# Substitutions in a nanobody against a bacterial nucleotidyltransferase domain-containing protein

Target sequence: MSVRVWRTDREAVLARLRQWATELGRDPQVLAVVLFGSLARGDHTAASDADVLILLRESQEDFRDRIPRFLPVGLGVGADVFPYTLEEARRSLTEGWGVVRAALAEGQVLFERADDSPLPSLRRLLARSPR

Starting nanobody sequence: QVQLQESGGGLVQAGDSLRLSCAASGRTSSIKIVGWFRQAPGKEREFVAGIFLKYGITHYADFVKGRFTISRDNVKNTVYLQMNSLKPEDTAVYYCAAMDYDGYGLDSDDADYWGQGTQVTVSS

Predicted complex (target, then binder):
């Protein structure tokens, strides 16, 4: 039985994540999907979870209730998903809480809606919102 | 499955400092967010400060205005609230709360676990 190195597994996980993000993007509420954390930085272990920010135009659901709809399957690693509305993402940056600052600073974009991406405006807000 | 125990409350004078501790026991590896809430007599419980344990990201209610600092010791499974420049309006029972899933913050309705509370009384 051969033992796989975790770096080889990273490329397979990233490929699955990009496919999953593309499928999420078929929902017009999904504006962007950003991988962050150790997998994005490349300093992960085989036990590391994928950390994923999902930017939604809006949602009628409380945050906890959104999570099951956005969990990826078949990645080979666990996932922590953060399905933020655009308003919540703006508040995360201006109030200094949540994960949006980390995602924008170190993240890798997996999906971005071509004509309606929130990322440029969020990056401008990040630049005006010192830590 | 998870028990939270607050400590460090007491009676102090305005301007003094206190440090509250929230020790977690049980299945603590499931905890993702820890926060402090407070409740004064006749008022609803209100958020004070929160921390994402994995990321170290902190969030504070507006009334804190830099007077309180939340921190963690992952080895001891303990979260702290350093309260400086205390005012009589800070008088309340302070509760530690935890959430076993990731979120954008911590709301009292979202918390999965609560401590029993520790009284903080600030005299003028």
């Amino acid at each position: 039985m051969s033992v796989r190195v975790w770096r080889t597994d990273r490329e397979a996980v990233l490929a699955r994540l990009r496919q999953w993000a593309t499928e999420l993007g078929r929902d017009p509420q999904v504006l962007a999907v950003v991988l962050f954390g150790s997998l994005a930085r490349g300093d992960h272990t085989a036990a590391s979870d994928a950390d994923v920010l999902i930017l939604l135009r809006e949602s009628q659901e409380d945050f906890r209730d959104r999570i099951p709809r956005f969990l990826p399957v078949g990645l080979g690693v666990g996932a922590d998903v953060f399905p933020y509305t655009l308003e919540e993402a703006r508040r995360s940056l201006t109030e200094g809480w949540g994960v949006v600052r980390a995602a924008l600073a170190e993240g890798q974009v997996l999906f971005e809606r071509a004509d309606d991406s929130p990322l440029p405006s969020l990056r401008r807000l990040l630049a005006r919102s010192p830590r | 499955q998870v028990q939270l125990q607050e400590s460090g409350g007491g009676l102090v004078q305005a301007g003094d400092s206190l440090r509250l501790s929230c020790a977690a026991s049980g299945r603590t590896s499931s905890i993702k967010i820890v926060g402090w809430f407070r409740q004064a007599p006749g008022k609803e419980r209100e958020f004070v400060a929160g921390i994402f344990l994995k990321y170290g990201i902190t969030h504070y209610a507006d009334f804190v205005k830099g007077r309180f600092t939340i921190s963690r010791d992952n080895v001891k499974n303990t979260v702290y609230l350093q309260m400086n420049s205390l005012k009589p309006e800070d008088t309340a029972v302070y509760y530690c709360a935890a959430m076993d899933y990731d979120g954008y913050g911590l709301d009292s309705d979202d918390a999965d676990y609560w401590g029993q509370g520790t009284q903080v009384t600030v005299s003028s």

The site on the target, a nucleotidyltransferase domain-containing protein, spanned strands, helices and loops. The strands carried acidic D51 and D80 and aromatic F82 and Y84. Helices supplied F63, R64, I67, E88 and A102, while loops contributed F36 and the stretch from G96 to V99. The nanobody faced this surface mainly with its CDR2 and CDR3 loops.

All structures and outcomes here were computed rather than measured, so experiments might show something different. Residues are numbered sequentially along each chain, without an antibody numbering scheme. Each mutant was made from the best nanobody so far, called the template, and compared with it.

## Y55L

Y55 in CDR2 lay against target F36, D51, F82 and V99 and hydrogen-bonded to D51. Carrying Y55L, the binder was predicted to interact more strongly than the starting design.

Leucine kept only the F36 contact in this model, while binder Y104 gained one with target S92. A compact hydrophobic side chain may have fitted well enough to outweigh the lost hydrogen bond. This mutant became the template.

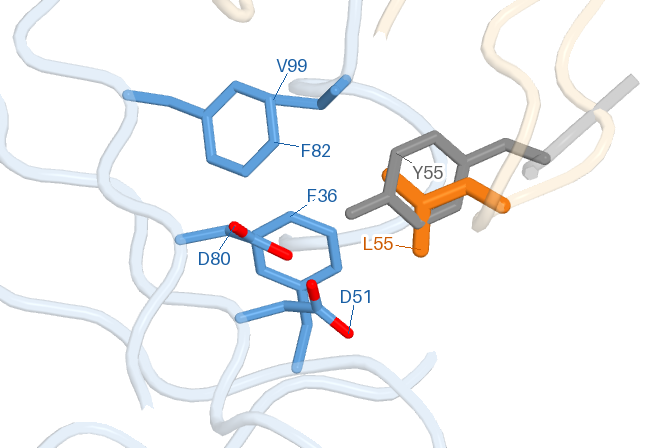
Y55L is shown with the old side chain in gray, the new one in orange, and target F36, D51, D80, F82 and V99 in blue. Dashes in these pictures mark polar contacts in a single prediction; the text goes by what most predictions agree on, which may be fewer bonds.

## Y104F

Y104 in CDR3 touched target F63, Y84, E88, R91, S92 and W97, with hydrogen bonds to E95 and the backbone of R91 and S92. The computed verdict on Y104F was an equivalent binder.

Phenylalanine lost those bonds and the F63 contact but formed a backbone hydrogen bond with target G98. Binder F52 also left target F82. The hydroxyl appeared dispensable, but the template stayed as it was.

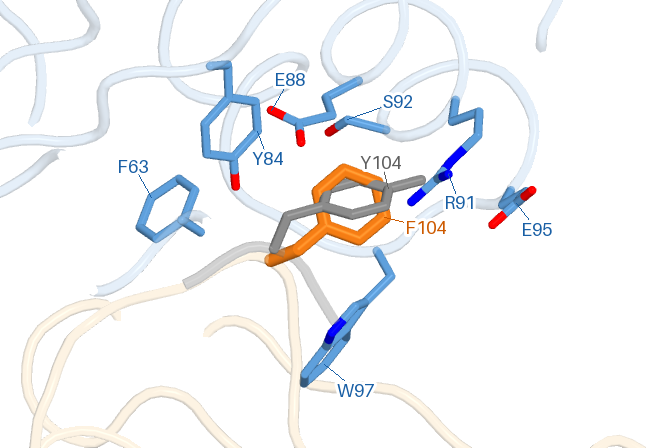
Y104F is shown among target F63, Y84, E88, R91, S92, E95 and W97.

## D110H

D110 in CDR3 only grazed target R64. When D110H was modeled, the stability of the complex was essentially unaffected.

Histidine brushed target D62 and R64, and binder F52 lost its contact with target F82. Position 110 was probably too peripheral for its charge to matter much, and aspartate was retained.

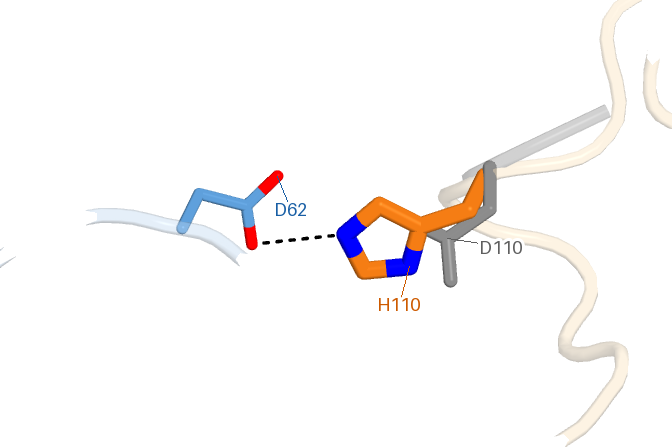
D110H is shown beside target D62.

## G50I

G50 in CDR2 made marginal contact with target W97. The binder bearing G50I was predicted to stick far worse than the template.

The mutant could not be placed reliably on the target, so its contacts were unknown. A branched side chain may have crowded W97 or neighboring binder residues where glycine had left room. The substitution was dropped.

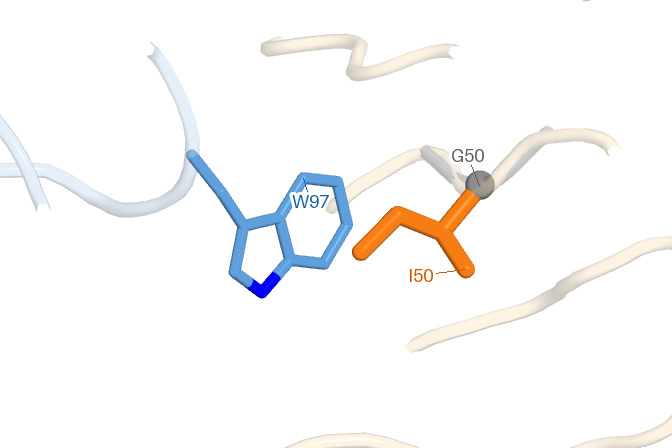
G50I is laid onto the template's pose, with target W97 drawn.

## D102N

D102 in CDR3 rested on target F82, close to the negative charge of target D80. In simulations of the complex, the D102N mutant was predicted to bind more favorably than the template.

Asparagine kept the F82 contact. Because it is similar in size to aspartate but neutral, relief of charge repulsion was the likely reason. D102N was carried forward.

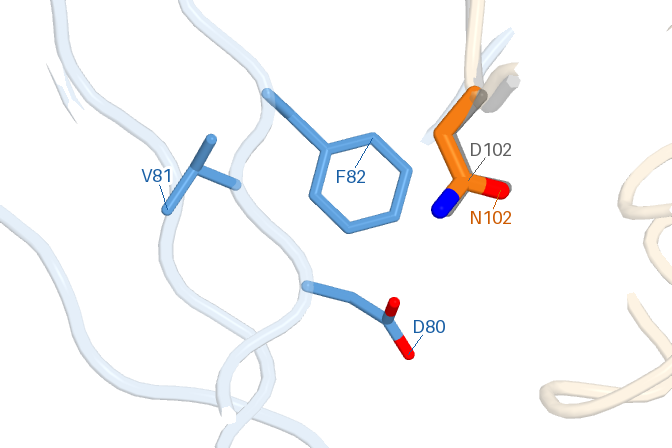
D102N is shown with target D80, V81 and F82.

## G103E

G103 in CDR3 lay just within reach of target F63 and Y84. Once G103E was in the sequence, predicted affinity was lower.

Glutamate settled against F63, while binder Y104 lost its own contact with that ring. Trading an aromatic partner for a charged one plausibly cost more than it gained. The template kept glycine.

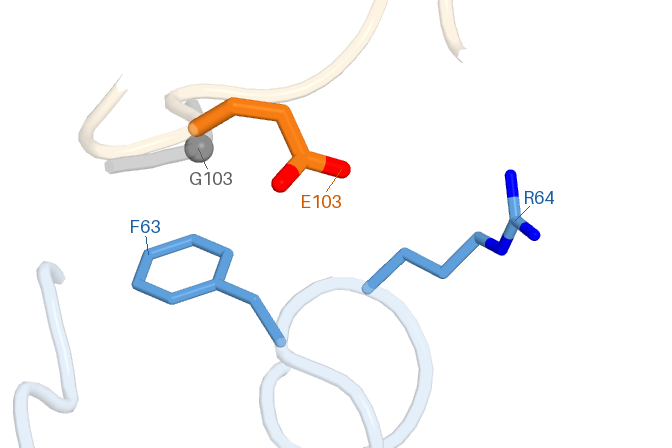
G103E is shown near target F63 and R64.

## F52T/Y101R/D110E

F52 in CDR2 touched target F82, G98 and V99. In CDR3, Y101 lay against target F63, R64 and I67, and D110 skimmed R64. Carrying F52T/Y101R/D110E, the binder formed a far weaker predicted interaction than the template.

T52 touched only target W97, R101 retained only R64, bringing two positive charges together, and E110 remained peripheral. Binder N102 gained contacts, but L55 and H59 lost some. The missing rings and the repulsion were likely causes, although their effects could not be separated. None of these substitutions was kept.

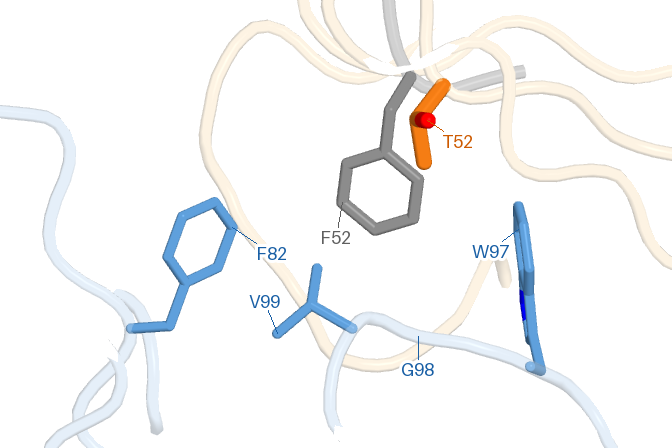
F52T is shown with target F82, W97, G98 and V99.

## K32I

K32 in CDR1 formed a salt bridge with target D80. For K32I, the prediction was a severely impaired binder.

Isoleucine found no lasting partner on the target. Binder N102 gained a hydrogen bond to the backbone of target V81, but this apparently could not replace the charge pair. Like D102N, the result suggested that charge near D80 mattered. Lysine stayed.

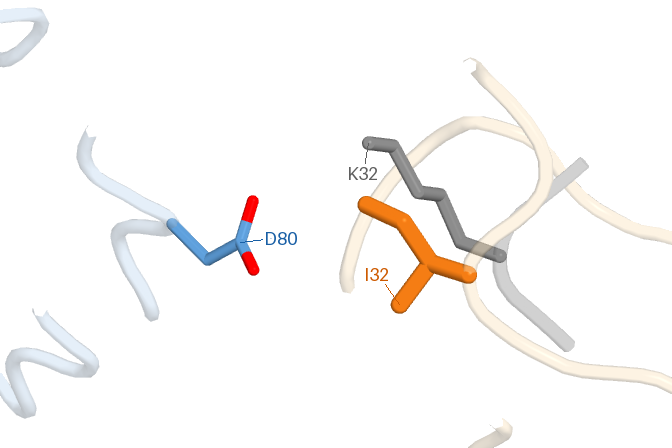
K32I is shown beside target D80.

## L55R

In the current template, L55 in CDR2 contacted target F36, D51 and F82. When L55R was modeled, the complex was greatly destabilized.

Arginine kept F36 and formed a salt bridge with target E106, but it also approached positively charged target R41. Binder F52 lost target F82 and V99, and binder H59 lost its hydrogen bond to the backbone of target G96. Repulsion and disturbed packing probably outweighed the new salt bridge, and leucine was retained.

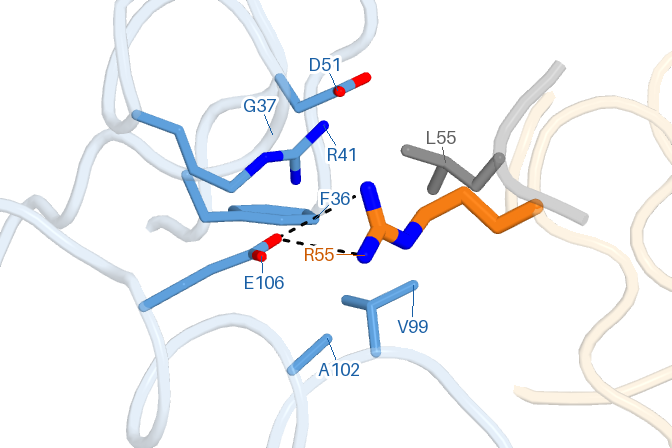
L55R is shown among target F36, R41, D51, V99 and E106.

## I57R/D100E/Y104F

I57 in CDR2 touched target V99. In CDR3, D100 formed a salt bridge with target R64, and Y104 sat among target F63, Y84, E88, R91, S92 and W97. The binder bearing I57R/D100E/Y104F was expected to hold the target far less well than the template did.

R57 contacted target A102 instead, E100 had no stable contact, and F104 packed against only Y84 and E88, with a backbone hydrogen bond to W97. Binder L55 lost target D51 and F82. Since Y104F alone had been neutral in an earlier template, suspicion fell on the other two substitutions or on the combination. The mutant was set aside.

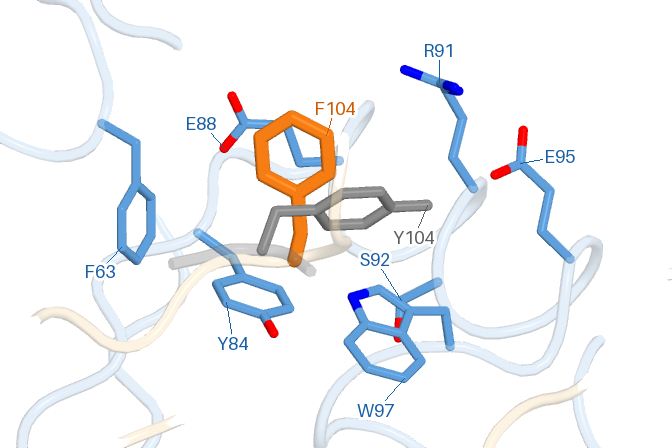
Y104F is shown with target F63, Y84, E88, R91, S92 and W97.

## L106H

L106 in CDR3 leaned on target W97. In simulations, the L106H mutant was predicted to bind more favorably than the template.

Histidine kept that contact, and its flat ring may have suited tryptophan better. The effect could also have been indirect: binder I57 gained target A102, and binder Y104 gained a hydrogen bond to target E88 while losing Y84 and R91. Binder H59 lost its bond to target G96. L106H joined the template.

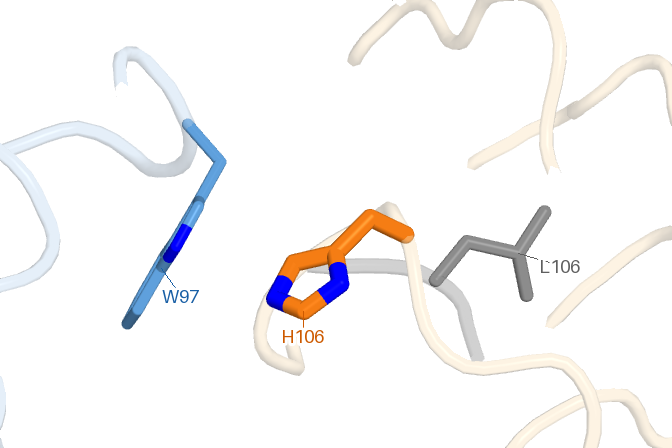
L106H is shown against target W97.

## I57Y

I57 in CDR2 now lay against target V99 and A102. With I57Y in the sequence, computed affinity was much lower.

Tyrosine kept both contacts and added target G98, while binder F52 exchanged G98 for W97. Binder K54 lost a hydrogen bond to the backbone of target D49, and binder Y101 lost target I67. The larger side chain may have shifted the interface, which illustrates why added contacts need not mean a better fit. Isoleucine was kept.

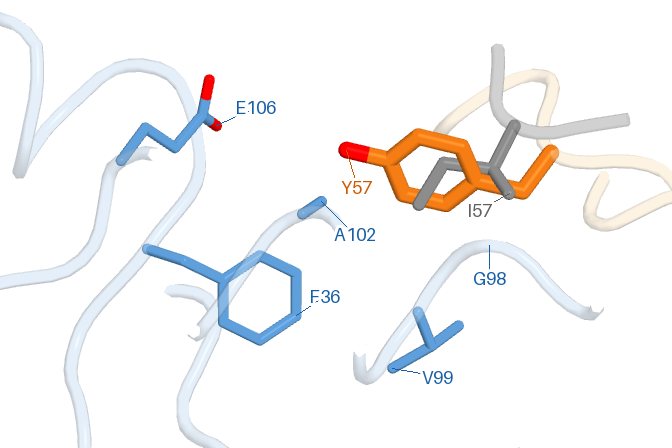
I57Y is shown with target F36, G98, V99, A102 and E106.

## L55H/N102F/Y104M

Binder L55 touched target F36, D51 and F82. In CDR3, N102 rested on F82, and Y104 contacted target F63, E88 and W97, hydrogen-bonding to E88. Carrying L55H/N102F/Y104M, the binder made a much weaker modeled interaction than the template.

H55 kept only D51, now with a hydrogen bond. F102 touched target D80 and F82, and M104 touched target F63, Y84, E88 and W97. Binder Y101 lost F63, and binder K32 lost its salt bridge to D80. Given the K32I result, that broken bridge may have mattered, but no single substitution could be blamed. The template was unchanged.

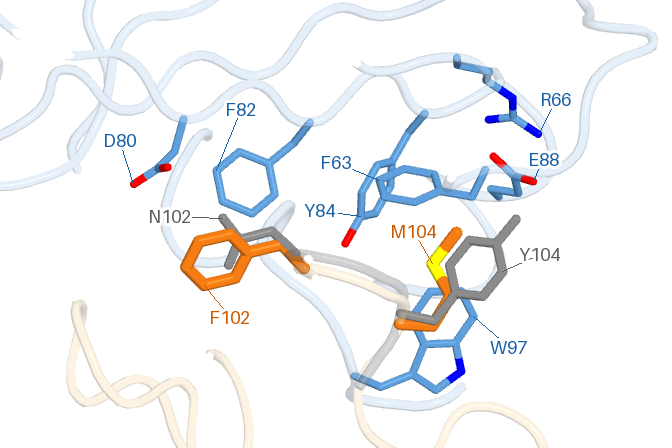
Y104M and N102F are shown among target F63, D80, F82, Y84, E88 and W97.

## F52Y/N102T/Y104F

Binder F52 lay against target F82, G98 and V99, while binder N102 and Y104 had the template contacts just described. The predicted verdict on F52Y/N102T/Y104F was an improved binder.

Y52 kept the same partners. T102 touched target D80 and F82 and hydrogen-bonded to the backbone of target V81. F104 gave up the hydrogen bond to target E88 but added contact with Y84. These gains may have outweighed the loss of binder K54's bond to target D49 and binder L55's contact with F82. Credit could not be divided among the substitutions, and all three were carried forward.

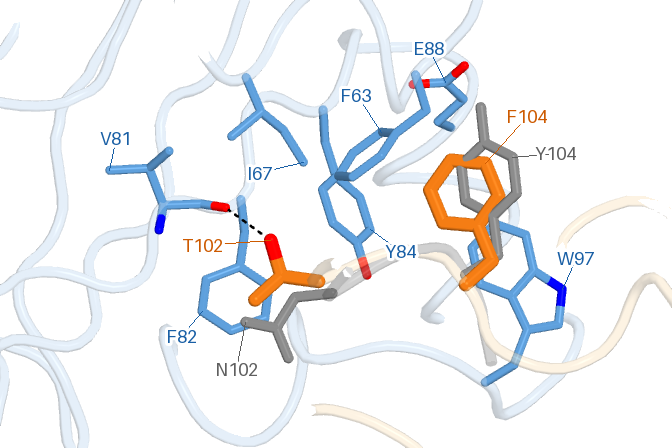
Y104F and N102T are shown with target F63, V81, F82, Y84, E88 and W97.

## F104R

F104 in CDR3 nestled among target F63, Y84, E88 and W97. When F104R was modeled, the complex was severely destabilized.

No dependable binding arrangement emerged, so contacts could not explain the result. A flexible, charged side chain probably suited this largely aromatic patch poorly, despite the nearby E88. Phenylalanine was retained.

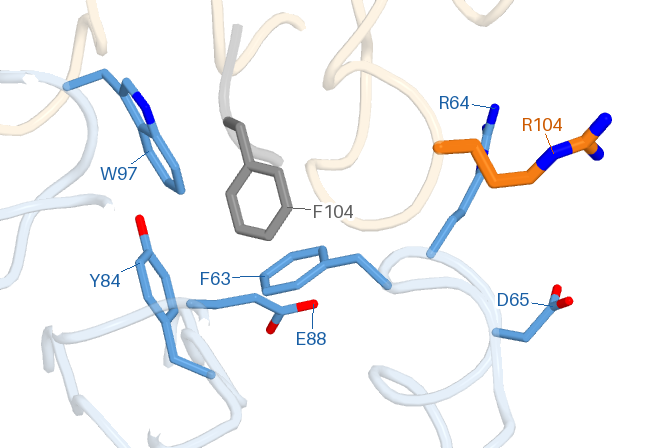
F104R is laid onto the template's pose, with target F63, R64, Y84, E88 and W97 drawn.

## The final design

The best design differed from the start by F52Y/Y55L/D102T/Y104F/L106H. It was predicted to bind far better than the starting nanobody, and its interface was modeled with confidence.

Final nanobody sequence: QVQLQESGGGLVQAGDSLRLSCAASGRTSSIKIVGWFRQAPGKEREFVAGIYLKLGITHYADFVKGRFTISRDNVKNTVYLQMNSLKPEDTAVYYCAAMDYTGFGHDSDDADYWGQGTQVTVSS

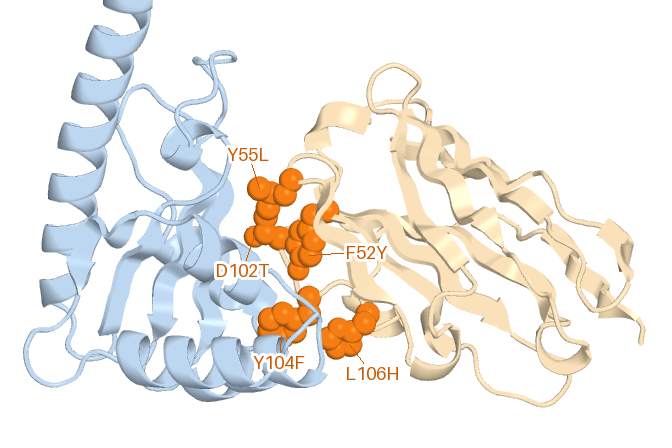
The whole final complex is shown with the target in pale blue, the binder in pale orange, and side chains that differ from the start as orange spheres.

## What this target wants from a binder

The predictions favored complementary charges around the target's acidic strands. Binder K32 paired with target D80, and a small, neutral polar residue at binder position 102 was preferred to aspartate. Binder K54 bridged to target D51 and D80, and binder D112 to target R64, although neither was tested by substitution.

Elsewhere, the models favored side chains sized to their surroundings. In the binder, these were leucine at 55, isoleucine at 57, and aromatic rings at 52, 101 and 104, with the evidence for 52 and 101 coming only from combined substitutions. Tyrosine and phenylalanine both served at 104. Histidine was preferred to leucine at 106, where it joined binder H59 against target W97, while position 110 tolerated histidine.

The predictions argued against removing the binder's K32, placing arginine at 55 or 104, putting a bulky residue at 57, or replacing G50 with isoleucine or G103 with glutamate. A new contact or salt bridge offered no predicted benefit when too much of the surrounding fit was lost with it.